Scientist: The target is a putative transcriptional regulator from Bacillota.

Target sequence: MSITSDIIRGHTETIILSHLAEKDSYGYEINKSIQQKTDNQYELKEATLYSAFRRLEQASLITSYWGNETTGARRRYYSITTLGKAALRQNKVDWEEAKQLIDKLIYGGNENV

Starting minibinder sequence: GAAERAEMLIEYIIIYALRVLQSDDEEENARTRAKQRGAMRRLGRPVAKAEFQAVARRFYNGFGKPYDAEKADKLFAIYQASQ

Structure prediction before any mutation:
Amino acid sequence: MSITSDIIRGHTETIILSHLAEKDSYGYEINKSIQQKTDNQYELKEATLYSAFRRLEQASLITSYWGNETTGARRRYYSITTLGKAALRQNKVDWEEAKQLIDKLIYGGNENV
Amino acid sequence: GAAERAEMLIEYIIIYALRVLQSDDEEENARTRAKQRGAMRRLGRPVAKAEFQAVARRFYNGFGKPYDAEKADKLFAIYQASQ
């Protein structure tokens, strides 16, 4: 287990919100999107995703509903709420600040861009 | 309602069992089992195998992955060991 994987896992909720801001989705689809966007270098375990969904639902940042699939098993779709979109915006701001602070601590703040 | 709350608690029990199944970290698993026992206490009753399997089936179907009966049996065994 790499430090990179630990850092990504620490942002599981923001990653989920970012995906749901584009479209409603279900667990497997979100995990496939993560794999595709990271060139199959990362995937979240089912337990990690489910725990994050529950935390996001309990905070009213997402809601869920069962899909209307007429064949096969119905999927549990998640939808971002207005509060969830606001949290996503704030989380992006916090992430940018954290990156700058971490760079200063690791590299002495010498950034050439 | 009460039925929705019970299913939510059983889902947590299943997910904590899954975390234990997927990890060799003894300290992490001890914390996970403690959380599982907490959910068991909030439920206030044991979960029959048939109910556990029904909730596990809905969990996997909702997630979008095929139900795996052999894995579900392993998860139930982990749950039983926590009682």

Colleague: The structures and outcomes here are computed, not measured, and come from evaluating the interface of each predicted complex.

Scientist: The first candidate carries the binder swaps Phe59Ile/Phe63Pro, in helix 3. Phe59 rests against target Tyr50, while Phe63 sits among target Gly27, Tyr28, Glu46 and Leu49 and shares a backbone hydrogen bond with Tyr28. What happens?

Colleague: The pair is predicted to be severely damaging, so the start remains our reference, the best design so far. No reliable binding pose emerges. Proline lacks a backbone NH and may distort this segment, though either swap could contribute.

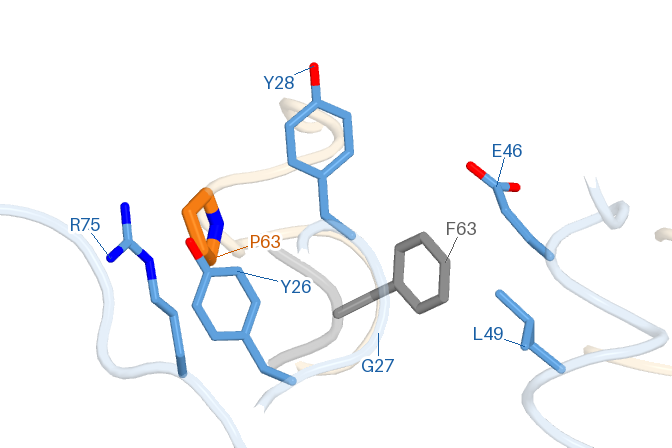
Phe63Pro laid onto the reference pose, with the old side chain gray, the new one orange, and target Tyr26, Gly27, Tyr28, Glu46, Leu49 and Arg75 blue. Throughout, dashed lines are the polar contacts of just the one model drawn; the description keeps to bonds found in a majority of the models.

Scientist: What about Phe63Met/Gly64Ser? Binder Gly64, in the loop just after Phe63, grazes target Tyr26, Tyr28 and Arg75.

Colleague: This is a far poorer predicted binder, with no dependable placement on the target. Flexible methionine may be a poor substitute for the ring, or serine may restrict a turn that glycine allows.

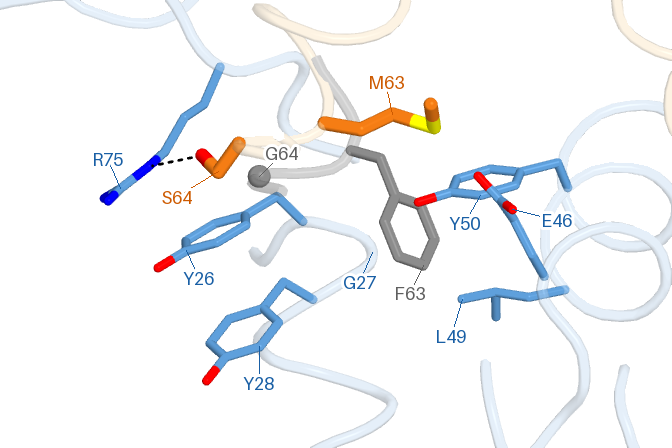
Phe63Met/Gly64Ser, with target residues including Tyr26, Tyr28, Glu46 and Arg75.

Scientist: And Phe59Gln/Phe63Gln, replacing the rings beside target Tyr50 and Leu49 with amides?

Colleague: That is predicted to destabilize the complex greatly, leaving its arrangement uncertain. Polar glutamines probably make poor partners for the nonpolar surfaces that the phenylalanines cover.

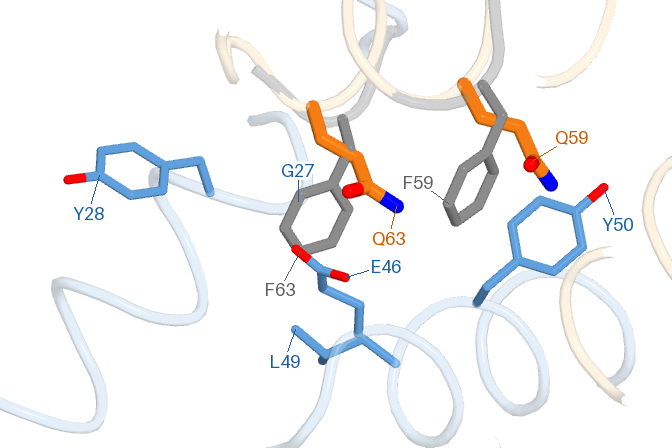
Phe59Gln/Phe63Gln laid onto the reference pose, with target Gly27, Tyr28, Glu46, Leu49 and Tyr50.

Scientist: In binder helix 1, Glu11 leans on target Tyr50 and hydrogen bonds to it. What does Glu11Ser do?

Colleague: It is predicted to be damaging. Ser11 hardly reaches Tyr50, and binder Arg19 stops packing against target Ala47, although binder Tyr12 gains a hydrogen bond to target Arg54. Serine is probably too short to stand in for glutamate.

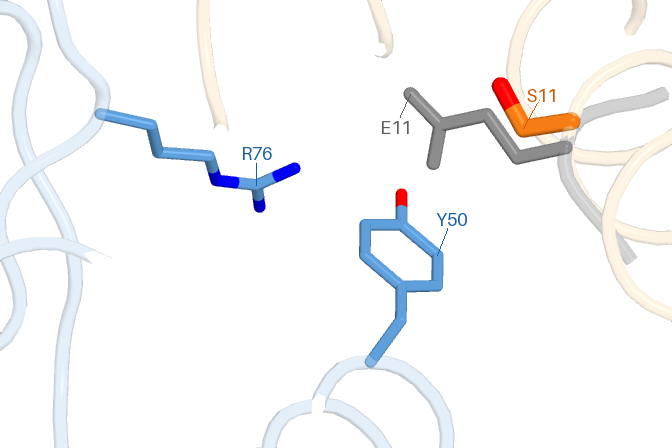
Glu11Ser, with target Tyr50 and Arg76.

Scientist: Next is Gly62Leu/Phe63Tyr. The backbones of binder Gly62 and Phe63 hydrogen bond to those of target Arg76 and Tyr28, respectively.

Colleague: The candidate is a much poorer predicted binder and cannot be placed with confidence. Leucine may crowd the close backbone approach, or the tyrosine hydroxyl may lack a partner. Their effects cannot be separated.

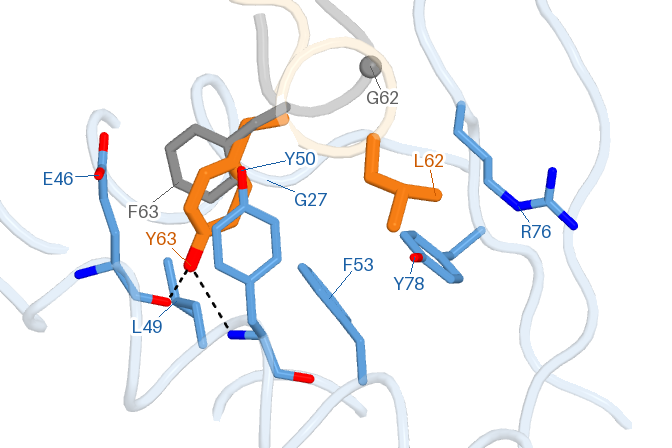
Gly62Leu/Phe63Tyr, with target residues including Leu49, Phe53, Arg76 and Tyr78.

Scientist: How about Glu7Leu/Gln22Glu in helix 1? Glu7 has no consistent target contact, and Gln22 lies against target Lys45.

Colleague: Together they are predicted to be advantageous, and this becomes the reference. Leu7 still makes no lasting contact. Glu22 stays against Lys45, hydrogen bonds to it through the binder backbone, and also bonds to the backbone of target Glu46, despite their like charges. Binder Arg58 now meets target Trp66 and binder Tyr60 hydrogen bonds to Glu46, while binder Glu11 loses its packing against target Tyr50. The added contacts may help, but neither swap can take sole credit.

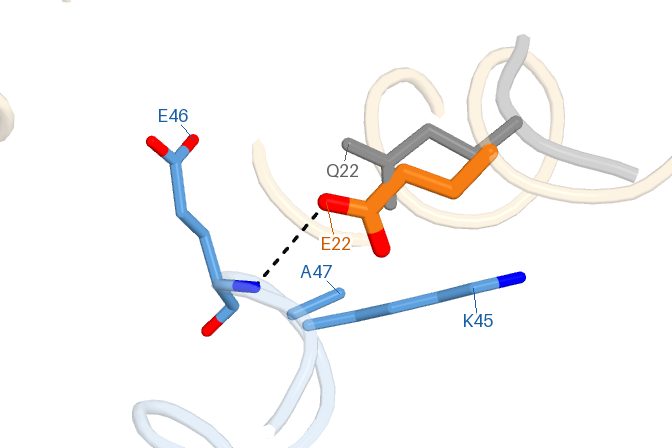
Gln22Glu, with target Lys45, Glu46 and Ala47.

Scientist: Phe63Trp enlarges the ring that sits among target Gly27, Tyr28, Glu46 and Leu49. How does it fare?

Colleague: It is predicted to be tolerated, with no clear gain, so the reference keeps Phe63. Trp63 retains those contacts and the backbone bond and also reaches target Tyr50 and Phe53, while binder Tyr60 loses its bond to Glu46. The site apparently has room for a larger aromatic group.

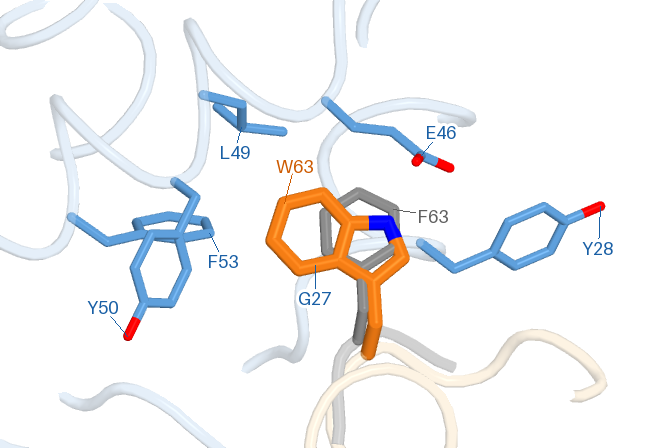
Phe63Trp, with target Gly27, Tyr28, Glu46, Leu49, Tyr50 and Phe53.

Scientist: Consider Glu11Ala/Leu18His in helix 1. Glu11 hydrogen bonds to target Tyr50, and Leu18 touches target Glu46 and Ala47.

Colleague: The combination is predicted to be highly damaging, and no trustworthy pose results. Alanine cannot make the side-chain hydrogen bond, and the more polar histidine may fit badly in leucine's place.

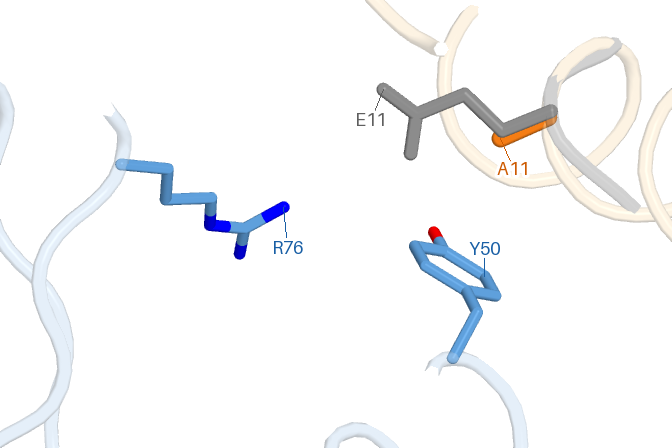
Glu11Ala laid onto the reference pose, with target Tyr50 and Arg76.

Scientist: What does Glu22Tyr do, given Glu22's hydrogen bonds with target Lys45 and Glu46?

Colleague: It is predicted to be about neutral and is not carried forward. Tyr22 only brushes those residues. Binder Lys65 loses packing against target Tyr28 and Glu46, while binder Tyr60 gains some against Glu46. This suggests that the bonds at position 22 are dispensable.

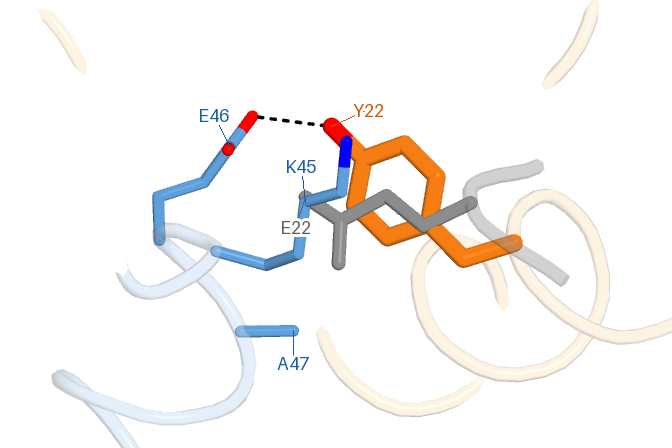
Glu22Tyr, with target Lys45, Glu46 and Ala47.

Scientist: Then Arg58Met/Gly64Asn? Arg58 in helix 3 rests on target Trp66, and Gly64 skims target Tyr26, Tyr28 and Arg75.

Colleague: These swaps are predicted to destabilize the complex substantially, and the pose is too uncertain to read contacts from. Losing arginine's flat, charged group beside the tryptophan could matter, as could adding a side chain to the loop.

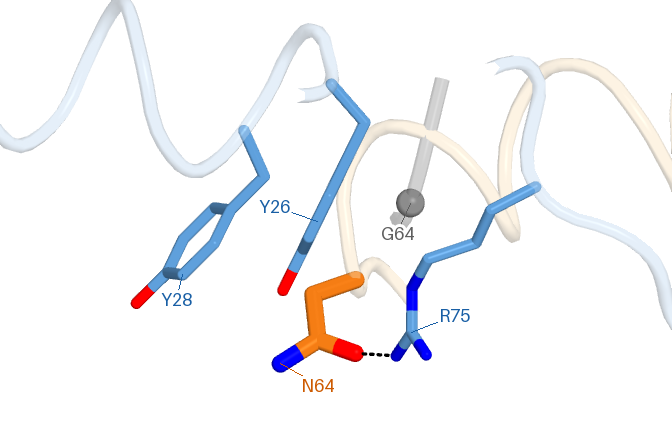
Gly64Asn, with target Tyr26, Tyr28 and Arg75.

Scientist: Tyr60Met changes the helix 3 residue that hydrogen bonds to target Glu46. What follows?

Colleague: It gives a better predicted binder and becomes the reference. Met60 has no steady contact with the target, but binder Leu18 and Phe63 both gain packing against target Tyr50. Binder Glu11 loses its hydrogen bond to Tyr50, and binder Ile15 its contact with target Ala47. The benefit may be indirect, through a shift in how the helices sit around Tyr50.

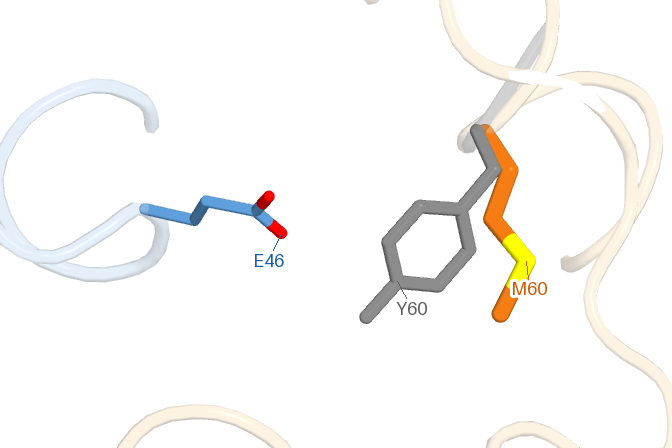
Tyr60Met, with target Glu46.

Scientist: What of Glu11Gly/Arg19Val? In this reference, Glu11 forms salt bridges with target Arg54 and Arg76. Arg19, also in helix 1, lies against target Ala47 and hydrogen bonds to its backbone and to target Ser51.

Colleague: Predicted binding is far poorer, with no credible pose. Glycine cannot form the salt bridges, and both glycine and valine favor helices less than the residues they replace, so helix 1 itself may suffer.

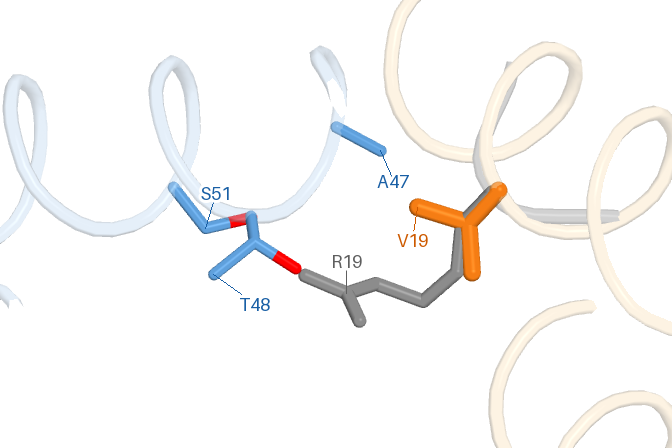
Arg19Val laid onto the reference pose, with target Ala47, Thr48 and Ser51.

Scientist: And Glu22Gln/Gly62Glu? Glu22 hydrogen bonds with target Lys45, Glu46 and Ala47, and Gly62 with the backbone of target Arg76.

Colleague: They are predicted to be strongly damaging. Gln22 keeps the same bonds. Glu62 keeps the backbone bond, packs against target Trp66 and Arg76, and forms a salt bridge with Arg76. However, binder Glu11 loses its bridge to Arg76, and binder Arg58 loses Trp66. Glu62 may be displacing existing partners, though the contacts do not fully explain so large a drop.

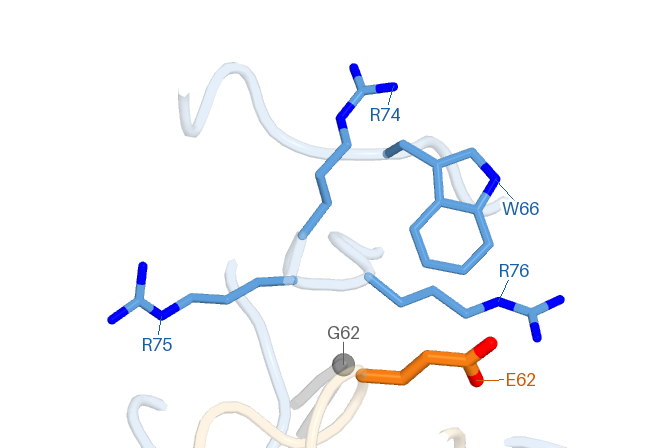
Gly62Glu, with target Trp66, Arg74, Arg75 and Arg76.

Scientist: Gly64Tyr puts a ring where the loop lightly touches target Tyr26, Tyr28 and Arg75. What is the result?

Colleague: A large destabilization of the complex is predicted. Tyr64 presses against target Gly27, Tyr28, Glu46 and Leu49, while binder Phe63 loses its packing with Tyr28 and Glu46. The two rings seem to compete for one site.

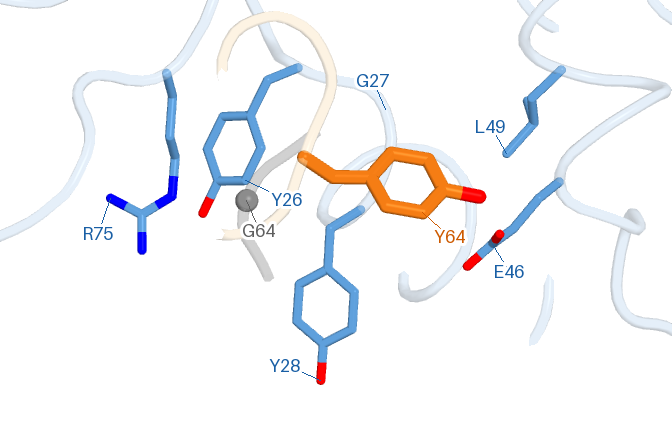
Gly64Tyr, with target Tyr26, Gly27, Tyr28, Glu46, Leu49 and Arg75.

Scientist: Next comes Tyr12Asp/Arg19Ala in helix 1. Tyr12 lies against target Arg54, and Arg19 hydrogen bonds with target Ala47 and Ser51.

Colleague: This pair is predicted to stabilize the complex, and both swaps enter the reference. Asp12 forms a salt bridge with Arg54, while Ala19 scarcely meets Ala47. The new charge pair may outweigh the lost hydrogen bonds, and alanine suits a helix, but neither contribution is isolated.

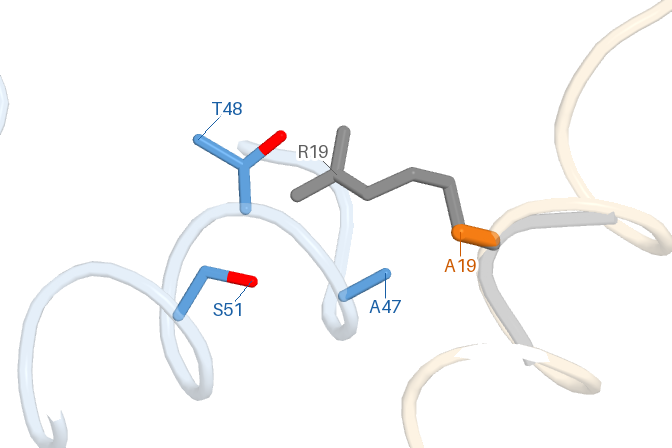
Arg19Ala, with target Ala47, Thr48 and Ser51.

Scientist: What about Phe59Met? Phe59 packs against target Tyr50 and hydrogen bonds to it through the binder backbone.

Colleague: It is predicted to be advantageous, making this the new reference. Met59 keeps both interactions, so the contacts alone do not explain the gain. A flexible hydrophobic chain may fit the tyrosine ring more comfortably.

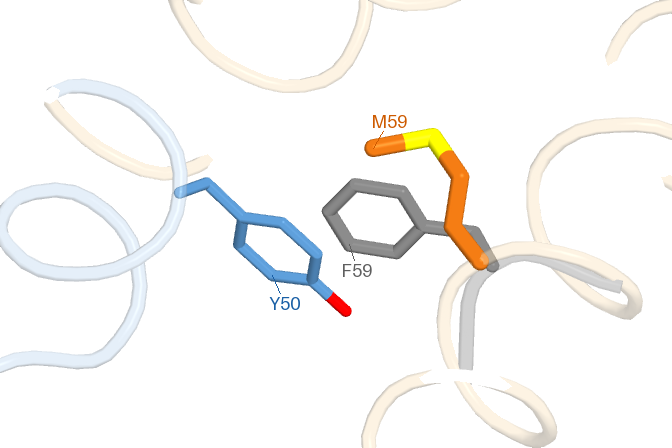
Phe59Met, with target Tyr50.

Scientist: Binder Ala19 only just reaches target Ala47. How does Ala19Glu compare?

Colleague: The swap is predicted to be tolerated, and the reference stands. Glu19 now packs against Ala47, but that contact appears to add little.

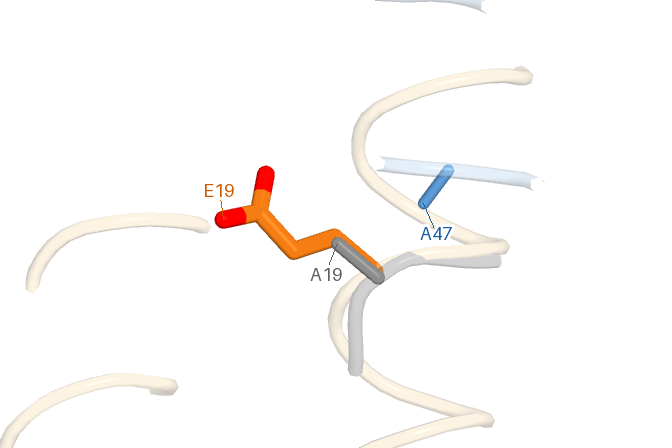
Ala19Glu, with target Ala47.

Scientist: And Asp12Leu/Ile15Met? Asp12 has its salt bridge with target Arg54, and Ile15, a helical turn along, touches target Tyr50.

Colleague: Predicted binding is about the same, so neither is kept. Leu12 packs against Arg54, and Met15 against Tyr50 and target Ser51. Both the Asp12 bridge and binder Glu11's bridge to Arg54 disappear, so added packing may be compensating for lost charge pairing.

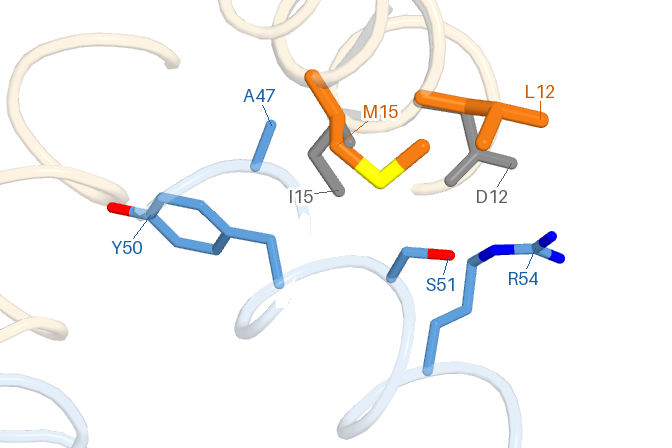
Asp12Leu/Ile15Met, with target Ala47, Tyr50, Ser51 and Arg54.

Scientist: What does Gly64Met do to the loop's glancing contact with target Tyr26, Tyr28 and Arg75?

Colleague: It makes a poorer predicted binder. Met64 packs against all three, and binder Glu11 gains a salt bridge with target Arg76, but binder Lys65 loses its packing against Tyr28. Glycine's small size or backbone freedom probably matters more than the added contacts.

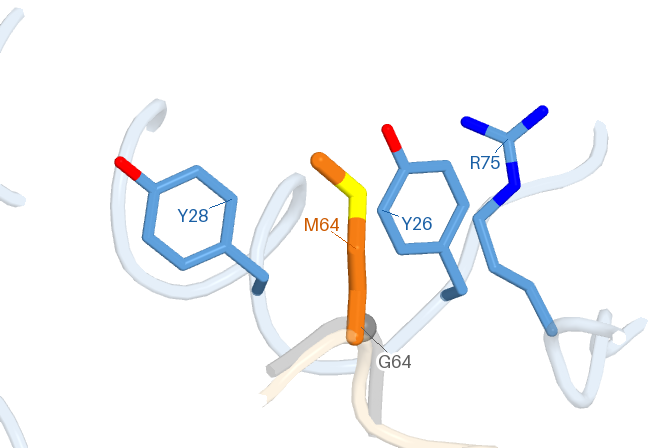
Gly64Met, with target Tyr26, Tyr28 and Arg75.

Scientist: Which design ranks best overall?

Colleague: The reference carrying Glu7Leu/Tyr12Asp/Arg19Ala/Gln22Glu/Phe59Met/Tyr60Met. It is a far better predicted binder than the start, with a confidently modelled interface.

Its sequence: GAAERALMLIEDIIIYALAVLESDDEEENARTRAKQRGAMRRLGRPVAKAEFQAVARRMMNGFGKPYDAEKADKLFAIYQASQ

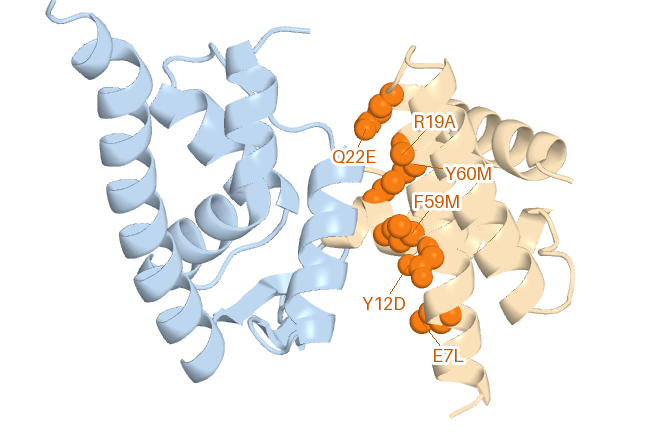
The whole final complex, with the target pale blue, the binder pale orange, and side chains that differ from the start as orange spheres.

Scientist: So what does this target want from a binder?

Colleague: The predictions favor an aromatic residue at binder position 63, phenylalanine or tryptophan, nestled among target Gly27, Tyr28, Glu46, Leu49 and Tyr50. They favor glycine on either side of it, with backbone hydrogen bonds from binder positions 62 and 63 to target Arg76 and Tyr28. They also favor a hydrophobic surround for target Tyr50, supplied by binder Ile15, Leu18 and Met59, and methionine over tyrosine at position 60.

Around this core, binder Glu11 and Asp12 pair with target Arg54, although leucine at 12 is tolerated alongside methionine at 15. Binder Lys65 and Lys71 pair with target Glu46, and binder Arg58 rests on target Trp66. Binder positions 19 and 22 appear more permissive.

The predictions argue against shortening binder Glu11 or adding bulk at position 64. Candidates that replace Gly62, or put proline, methionine, glutamine or tyrosine at 63, also fare badly, though each carries a second swap. Extra contacts alone do not ensure better predicted binding, especially when they displace those of a neighbor.